The target is an SCP2 domain-containing protein from Alcaligenaceae. Its binding site is mostly helical, with adjoining loops, and mixes arginines and histidines with a tryptophan and other hydrophobic side chains.

Target sequence: MIDMLWRETLMLKVNTDERLVWRGRHLSTSFLLQVDQAEYVIQISAGRIATVKKGPFPIADWVFALRASEAAWLEFLKPLPKPGFHDVMAMLKLKQLKMEGDLYPLMSHLLYFKDVLASVRRCEVAV

Starting antibody Fv: VH: EVQLVESGGGLVKPGGSLRLSCAASGFTISDYPTHWVRQTPEKRLEWVATINPEQGYTYFPDSVKGRFTISRDNAKNSLYLQMNSLRAEDTAVYYCARDNYDEDYKPSYGMDVWGQGTTVTVSS VL: DIVMTQTPLSLSVTPGQPASISCKSSQRLDYDMGPIDLNWYLQKPGQSPQLLIYYASKRYSGVPDRFSGSGSGTDFTLKISRVEAEDVGVYYCMQSDDIPLTFGGGTKVEIK

The two are predicted to dock like this:
Amino acid sequence: MIDMLWRETLMLKVNTDERLVWRGRHLSTSFLLQVDQAEYVIQISAGRIATVKKGPFPIADWVFALRASEAAWLEFLKPLPKPGFHDVMAMLKLKQLKMEGDLYPLMSHLLYFKDVLASVRRCEVAV
Amino acid sequence: EVQLVESGGGLVKPGGSLRLSCAASGFTISDYPTHWVRQTPEKRLEWVATINPEQGYTYFPDSVKGRFTISRDNAKNSLYLQMNSLRAEDTAVYYCARDNYDEDYKPSYGMDVWGQGTTVTVSS
Amino acid sequence: DIVMTQTPLSLSVTPGQPASISCKSSQRLDYDMGPIDLNWYLQKPGQSPQLLIYYASKRYSGVPDRFSGSGSGTDFTLKISRVEAEDVGVYYCMQSDDIPLTFGGGTKVEIK
């Protein structure tokens, strides 16, 4: 279930990766990650995930938002996603993801955010 | 007047330990990222450790990770480097350094204030 | 680890003439839109290193304007428009884009 990846695995994977935390050392921000109707607010403090809170959120209190369907996020989270789902900029271009709000933190640390979101990818059992 | 003064260098045998001190004056050491950088006899500069100002999170290269520890004592306005399991390749002049803040008052990780250095020699 | 390669290893300059020092990184330092984490230091004979340039092109406070830094990607340059006797020493580049922080091997500048 994708809920556990965002709520628990993300913080563990990011905060134990010293190189990733270093690359985000200048970044403190918050963003919404939406999976269909499920909402998660992720707080970043100097490159570390400080909190992840699950919605609903009656008051929008985040800097920017990344919104996509569960199907889009599941393809993104595969060990080898198909072209167009390999990062959030590709998903944006294919209109599979929406970006809203003040995108400056995202764009000024784009590789950091790509690696943060990809950190929860797992080696899936072949079907 | 902003100043850093290292001390505690000396001669030590391989496998030994040494603690370096860095006394800061003219600024509060806990407000800045601070670093240890060493200069080998071949004059190469090598980064050794960083401690950040807020949570005190530390960073090390793999060559010293597990052997060296960086810490600070805010009451003494001082930075420390504990060096254990010393090797011949740790022979160097050790500098402490303060991080430069940019015009937005954020660390730039450019080291703007350096001490005079303290010499560590590891030999049999 | 990001390897920083400086050229030349040494440079002998007539006073008043320009000097240029190259620093090349083994990977790009400008993937993001943020500041480029590339620094230049001068170590004068018998002294500690001193910061000249940070963010690839920003002159540190008190550094003369004859020093300028430029570059992007993997290629960075420090220029001294008119070399003076006090500019003698070893120049080092350093990157802080990724850990470990790494320095170039140094460029010795001498006066003819």
């Amino acid at each position: 279930m994708i809920d556990m990846l965002w709520r628990e695995t993300l913080m563990l994977k990011v905060n134990t990766d010293e190189r990733l935390v270093w690359r985000g050392r200048h970044l403190s921000t918050s963003f919404l990650l939406q999976v269909d109707q499920a909402e998660y607010v992720i707080q970043i403090s100097a490159g570390r995930i400080a909190t992840v809170k699950k919605g609903p959120f009656p008051i929008a209190d985040w800097v920017f938002a990344l919104r996509a369907s569960e199907a889009a996020w599941l393809e993104f989270l595969k060990p080898l996603p198909k072209p167009g789902f390999h990062d959030v900029m590709a998903m944006l271009k294919l209109k599979q993801l929406k970006m809203e709000g003040d995108l400056y933190p995202l764009m000024s640390h784009l590789l950091y955010f790509k690696d943060v979101l990809a950190s929860v990818r797992r080696c899936e059992v072949a079907v | 007047e902003v100043q850093l003064v290292e001390s505690g260098g000396g001669l030590v045998k391989p496998g030994g330990s040494l603690r370096l001190s860095c006394a800061a004056s003219g600024f509060t050491i806990s407000d800045y990222p601070t670093h240890w950088v060493r200069q080998t006899p071949e004059k190469r500069l090598e980064w050794v450790a960083t401690i950040n100002p807020e949570q005190g999170y530390t960073y090390f290269p793999d060559s010293v990770k597990g052997r060296f520890t960086i810490s600070r004592d805010n009451a003494k306005n001082s930075l420390y480097l504990q060096m254990n399991s010393l090797r011949a390749e740790d022979t160097a002049v050790y500098y402490c350094a303060r991080d430069n803040y940019d015009e937005d008052y954020k660390p730039s990780y450019g080291m703007d204030v350096w001490g005079q250095g303290t010499t560590v020699t590891v030999s049999s | 680890d990001i390897v920083m390669t400086q050229t030349p290893l040494s440079l002998s300059v007539t006073p008043g003439q320009p000097a240029s020092i190259s620093c090349k990184s083994s990977q790009r330092l400008d993937y993001d839109m943020g500041p480029i984490d590339l620094n230049w230091y001068l170590q004068k004979p018998g002294q500690s290193p001193q910061l000249l340039i940070y963010y690839a092109s920003k002159r540190y406070s008190g550094v003369p304007d004859r020093f300028s830094g430029s570059g992007s990607g993997t290629d960075f340059t420090l220029k001294i428009s008119r070399v003076e006797a006090e500019d003698v020493g070893v120049y080092y580049c350093m990157q802080s884009d990724d850990i470990p922080l790494t320095f170039g091997g140094g460029t010795k500048v001498e006066i003819k």

All structures and binding outcomes here are computed, not measured. Numbering is sequential along each chain. Binder residues are marked VH or VL, and unmarked residues belong to the target.

In the starting model, CDR-L3 lies against Glu18, Arg19 and Trp22, CDR-H3 reaches Arg25 and His26, and CDR-L1 covers Met107 to Leu111. Each step modifies the reference, meaning the best design so far, beginning with this one.

## Step 1: VL S96E/L101F

Is the antibody a worse binder after VL S96E/L101F? Yes, it is predicted to bind worse, so the start remains the reference.

In CDR-L3, VL Ser96 makes backbone hydrogen bonds with Trp22 and Arg25, while VL Leu101 rests against Trp22. The variant cannot be placed reliably on the target, so crowding around the tryptophan is only a possible explanation.

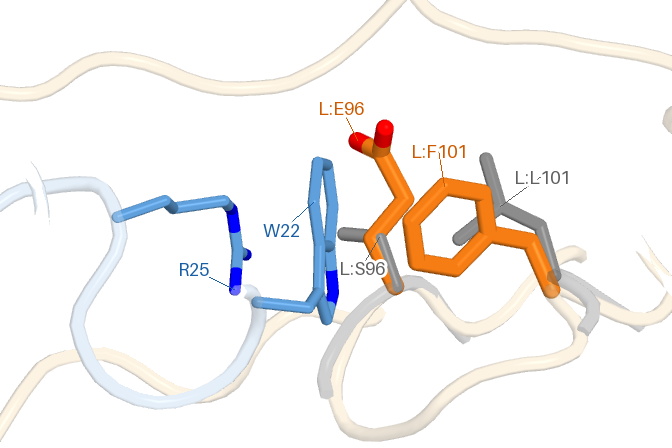
VL S96E/L101F near Trp22 and Arg25, with old side chains in gray, new ones in orange and target residues in blue. The close-ups each come from a single predicted structure, whose polar contacts are dashed; only those that persist from model to model count as bonds in the text.

## Step 2: VL S96W/L101F

Does VL S96W/L101F leave the target bound more firmly? No, less firmly in the prediction, and the pair is dropped.

The same contacts are at stake, and again no dependable pose emerges. Both pairs enlarge VL Ser96 and introduce VL Phe101, so either position could be responsible.

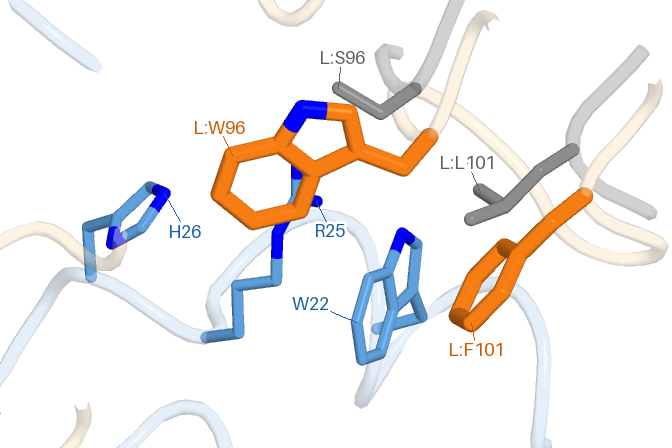
VL S96W/L101F beside Trp22, Arg25 and His26.

## Step 3: VL D32N

Does VL D32N make the antibody a weaker binder? No, it is predicted to be a stronger one, and becomes the reference.

In CDR-L1, VL Asp32 lies against Ser108 and His109 and hydrogen-bonds to the backbone of Leu110 and Leu111. VL Asn32 keeps the His109 contact and bonds to the Arg23 backbone instead. VL Met33 gains a backbone bond with Ser108, while VL Ile99 loses one with Arg19. An amide can both donate and accept hydrogen bonds, which may suit exposed backbone better than a carboxylate does.

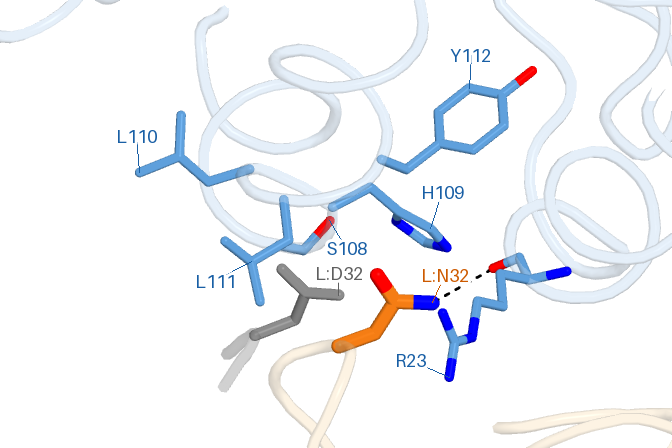
VL D32N with Arg23 and the stretch from Ser108 to Tyr112.

## Step 4: VL N32S

What is the binding outcome of VL N32S? Predicted binding is greatly impaired, so VL Asn32 stays.

The asparagine reaches both Arg23 and His109, whereas the serine variant has no trustworthy pose. Serine is also neutral and polar, suggesting that side-chain length or shape matters as well as charge.

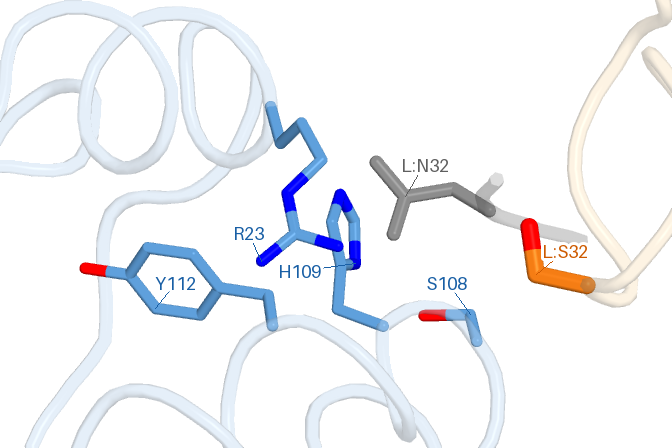
VL N32S with Arg23, Ser108, His109 and Tyr112.

## Step 5: VL Y31D/M33F

Is the VL Y31D/M33F variant a stronger binder than the reference? No, it is modelled as weaker and is set aside.

VL Tyr31 nestles against Arg23, Leu111 and Tyr112 and hydrogen-bonds to Asp115 and the Leu111 backbone; VL Asp31 holds no lasting contact. VL Phe33 only grazes Met107 and Ser108, without the methionine's backbone bond. Arg23 also loses its bonds to VL Asn32 and VL Asp98, though some packing appears elsewhere. Removing the tyrosine ring is a plausible cost, but neither substitution is tested alone.

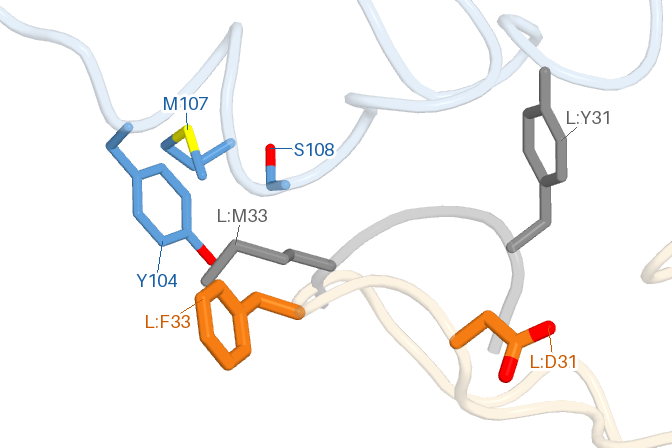
VL Y31D/M33F near Tyr104, Met107 and Ser108, with the old binder laid onto the new pose.

## Step 6: VL I99Y

Is VL I99Y an improvement over the reference? No, it is a large setback for predicted binding and is not kept.

VL Ile99 fits against Glu18, Arg19 and Trp22 on one face of a helix. A tyrosine ring may be too bulky there, although the variant's pose is too uncertain to show this.

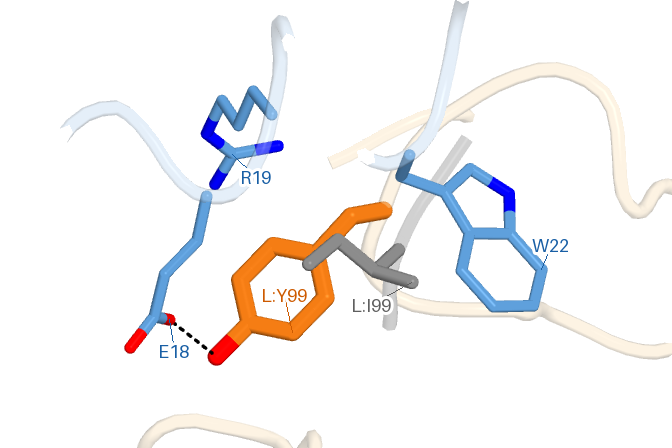
VL I99Y beside Glu18, Arg19 and Trp22.

## Step 7: VH P107R

Does the antibody bind worse after VH P107R? No, it is predicted to bind far better, making this the new reference.

In CDR-H3, VH Pro107 touches His26 and forms a backbone hydrogen bond with it. VH Arg107 keeps only the packing and brings its positive charge close to Arg25, while VH Tyr109 loses contact with Trp22, Arg25 and His26. Meanwhile, VL Asn32 gains contact with Ser108 and bonds to the backbone of Leu110 and Leu111. The local contacts do not explain so large a gain; replacing the rigid proline may let the antibody settle differently.

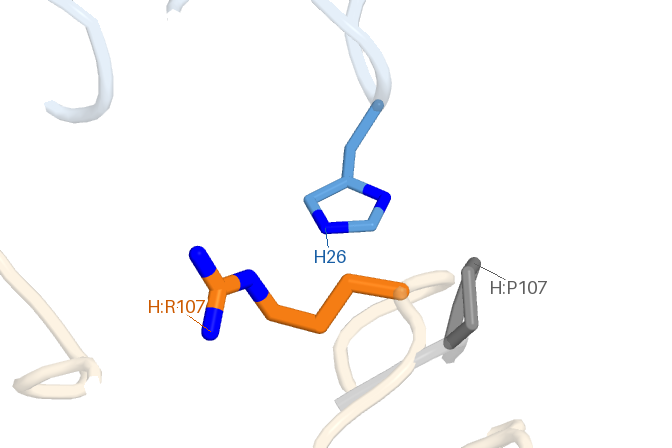
VH P107R near His26, with the old binder laid onto the new pose.

## Step 8: VL D97W/I99Q

Is the target held more firmly after VL D97W/I99Q? No, the computed hold is far less firm, and the reference stands.

VL Asp97 only brushes Trp22 and Arg23, whereas VL Trp97 leans on Leu111. VL Gln99 retains the Trp22 contact and a backbone bond to Arg19, but lacks the isoleucine's packing against Glu18 and Arg19. The salt bridge from VL Asp37 to Arg25 also disappears. These losses may outweigh the new contacts here and elsewhere.

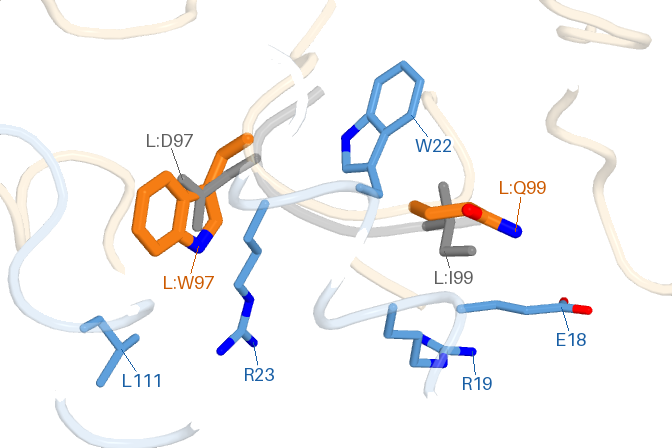
VL D97W/I99Q with Glu18, Arg19, Trp22, Arg23 and Leu111.

## Step 9: VH P33D/N52D

Does VH P33D/N52D weaken binding? No, it is expected to strengthen it, and both substitutions are carried forward.

In CDR-H1, VH Pro33 has no steady partner, but VH Asp33 forms a salt bridge with Arg25. VH Asn52 skims that arginine, while VH Asp52 makes no persistent contact. Arg25 is no longer close to the like charge of VH Arg107, and loses its bonds to VL Asp37 and VL Ser96. Its new acidic partner is a likely source of the gain, though the two substitutions are not separated.

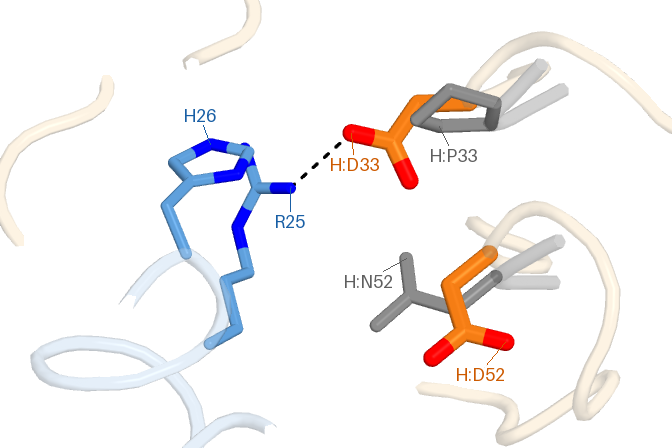
VH P33D/N52D near Arg25 and His26.

## Step 10: VH D33E/VL D97G

How does binding fare with VH D33E/VL D97G? Predicted binding improves, and the pair joins the reference.

VH Glu33 preserves the aspartate's salt bridge, adds packing against Arg25 and hydrogen-bonds to His26. VL Gly97, like VL Asp97, hardly meets Trp22 and Arg23, and VL Ile99 loses its backbone bond to Arg19. Glutamate's extra reach could explain the result, but the glycine may also contribute.

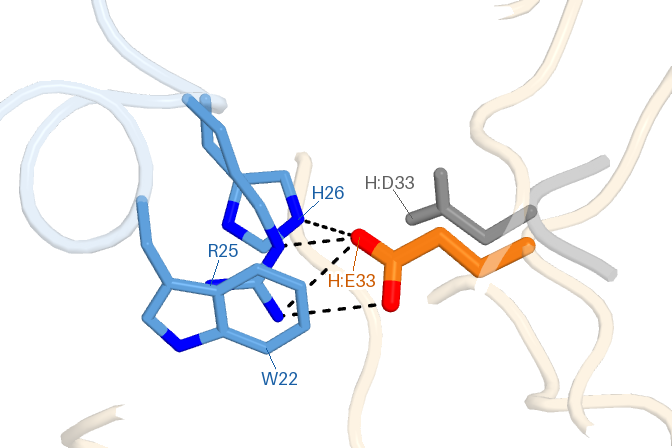
VH D33E with Trp22, Arg25 and His26.

## Step 11: VL N32D

Is the VL N32D variant a stronger binder than the reference? No, it is predicted to be weaker, so the asparagine remains.

Both residues lie against Ser108 and His109 and bond to the backbone of Leu110 and Leu111. With aspartate, however, VL Tyr31 loses contact with Leu110, and VL Met33 with Tyr104. Together with step 3, this suggests that a charge here is costly to bury or unsettles the loop.

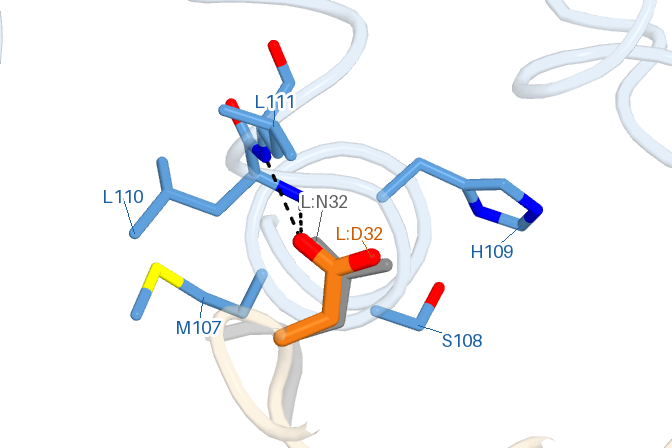
VL N32D along the stretch from Met107 to Leu111.

## Step 12: VH K106A

Is VH K106A an improvement for binding? No, it is computed to be on par, and the reference is unchanged.

VH Lys106 and VH Ala106 each make only glancing contact with His26, so the long, charged side chain probably contributes little.

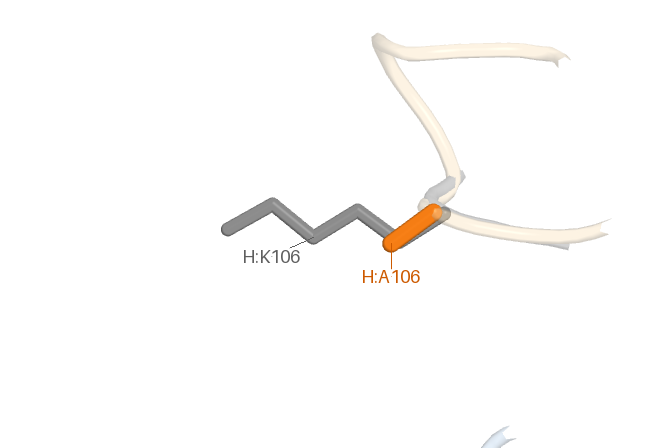
VH K106A, with no target residue close enough to be drawn.

## Step 13: VL M33I

Is the antibody a worse binder after VL M33I? No, it is predicted to bind about the same, and VL Met33 is retained.

VL Ile33 keeps the methionine's packing and backbone-to-backbone hydrogen bond with Met107. Contact with Tyr104 is lost, as is that between VL Tyr31 and Leu110. The backbone bond and some hydrophobic contact may be enough here.

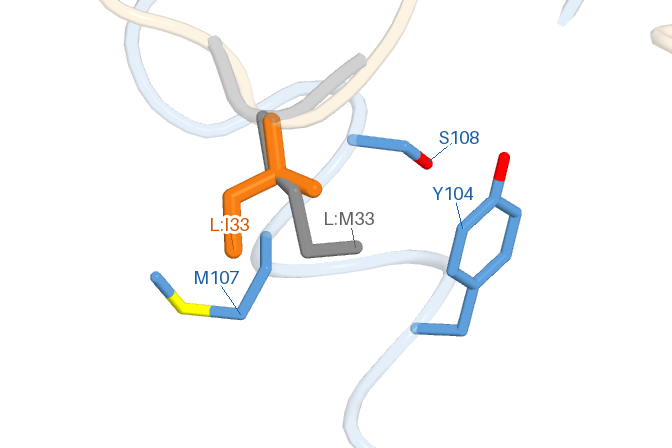
VL M33I beside Tyr104, Met107 and Ser108.

## Step 14: VH R107L/VL D98K

Does VH R107L/VL D98K leave the target bound more firmly? No, far less firmly as modelled, and the pair is discarded.

VH Leu107 rests against His26, as the arginine does. VL Asp98 forms salt bridges with Arg19 and Arg23, whereas VL Lys98 merely lies against Arg23. CDR-L1 also loses some packing, while VH Ser108 gains a hydrogen bond to His26. Reversing a charge beside arginines is probably costly, but the leucine may share the blame.

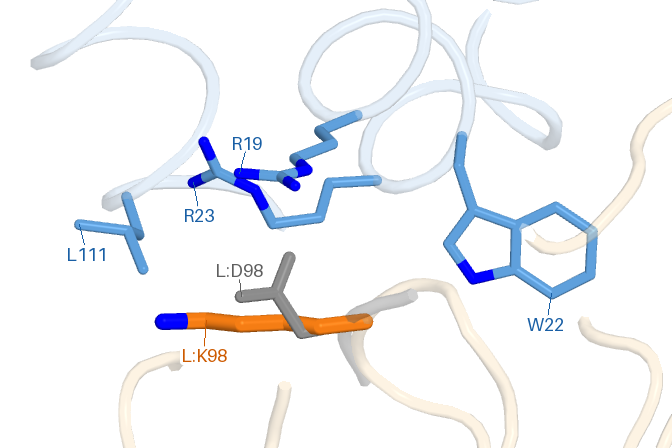
VL D98K with Arg19, Trp22, Arg23 and Leu111.

## Step 15: VH R107P

Does VH R107P make the antibody a weaker binder? Yes, far weaker in the prediction, so VH Arg107 stays.

The arginine sits against His26, which proline scarcely reaches. VH Glu33 loses its hydrogen bond to His26, and VL Tyr31 its contact with Leu110. This agrees with step 7 and suggests that the position influences how other loops meet the target.

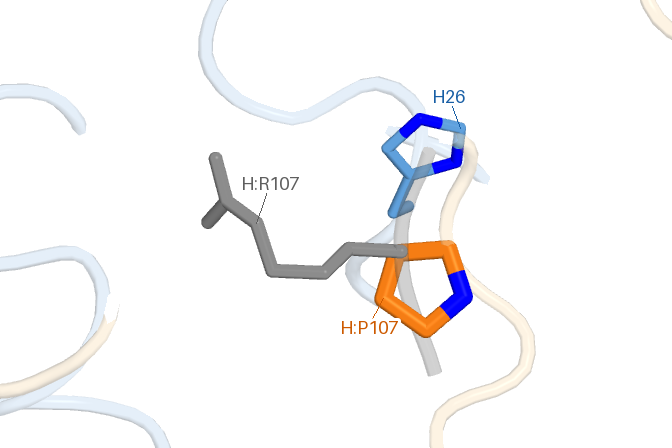
VH R107P next to His26.

## The best design and the target's preferences

The best design comes from step 10 and is predicted to bind far better than the start, with a confidently modelled interface. It carries VH P33E/N52D/P107R and VL D32N/D97G.

Its sequence: VH: EVQLVESGGGLVKPGGSLRLSCAASGFTISDYETHWVRQTPEKRLEWVATIDPEQGYTYFPDSVKGRFTISRDNAKNSLYLQMNSLRAEDTAVYYCARDNYDEDYKRSYGMDVWGQGTTVTVSS VL: DIVMTQTPLSLSVTPGQPASISCKSSQRLDYNMGPIDLNWYLQKPGQSPQLLIYYASKRYSGVPDRFSGSGSGTDFTLKISRVEAEDVGVYYCMQSGDIPLTFGGGTKVEIK

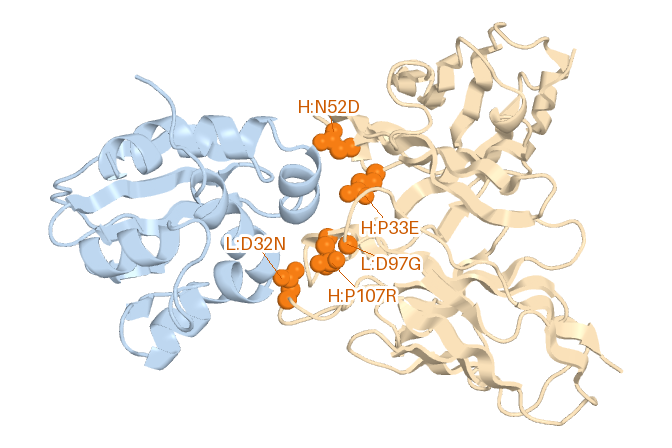
The whole final complex, with the target in pale blue, the binder in pale orange and side chains that differ from the start as orange spheres.

The predictions favor acidic partners for the target's arginines: VH Glu33 for Arg25, with enough reach to meet His26, and VL Asp98 for Arg19 and Arg23. Charge matching is not the whole story, since they strongly prefer arginine to proline at VH position 107, against His26.

Around Trp22, they favor a small VL Ser96 and the aliphatic VL Ile99 and VL Leu101. Along Met107 to Leu111, they favor an aromatic VL Tyr31, a neutral amide at VL Asn32, and methionine or isoleucine at VL position 33.

They argue against aspartate or serine at VL position 32 and tyrosine at VL position 99. On the less certain evidence of paired substitutions, they also discourage adding bulk beside Trp22, removing the ring of VL Tyr31, making VL position 99 polar and placing a positive charge at VL position 98.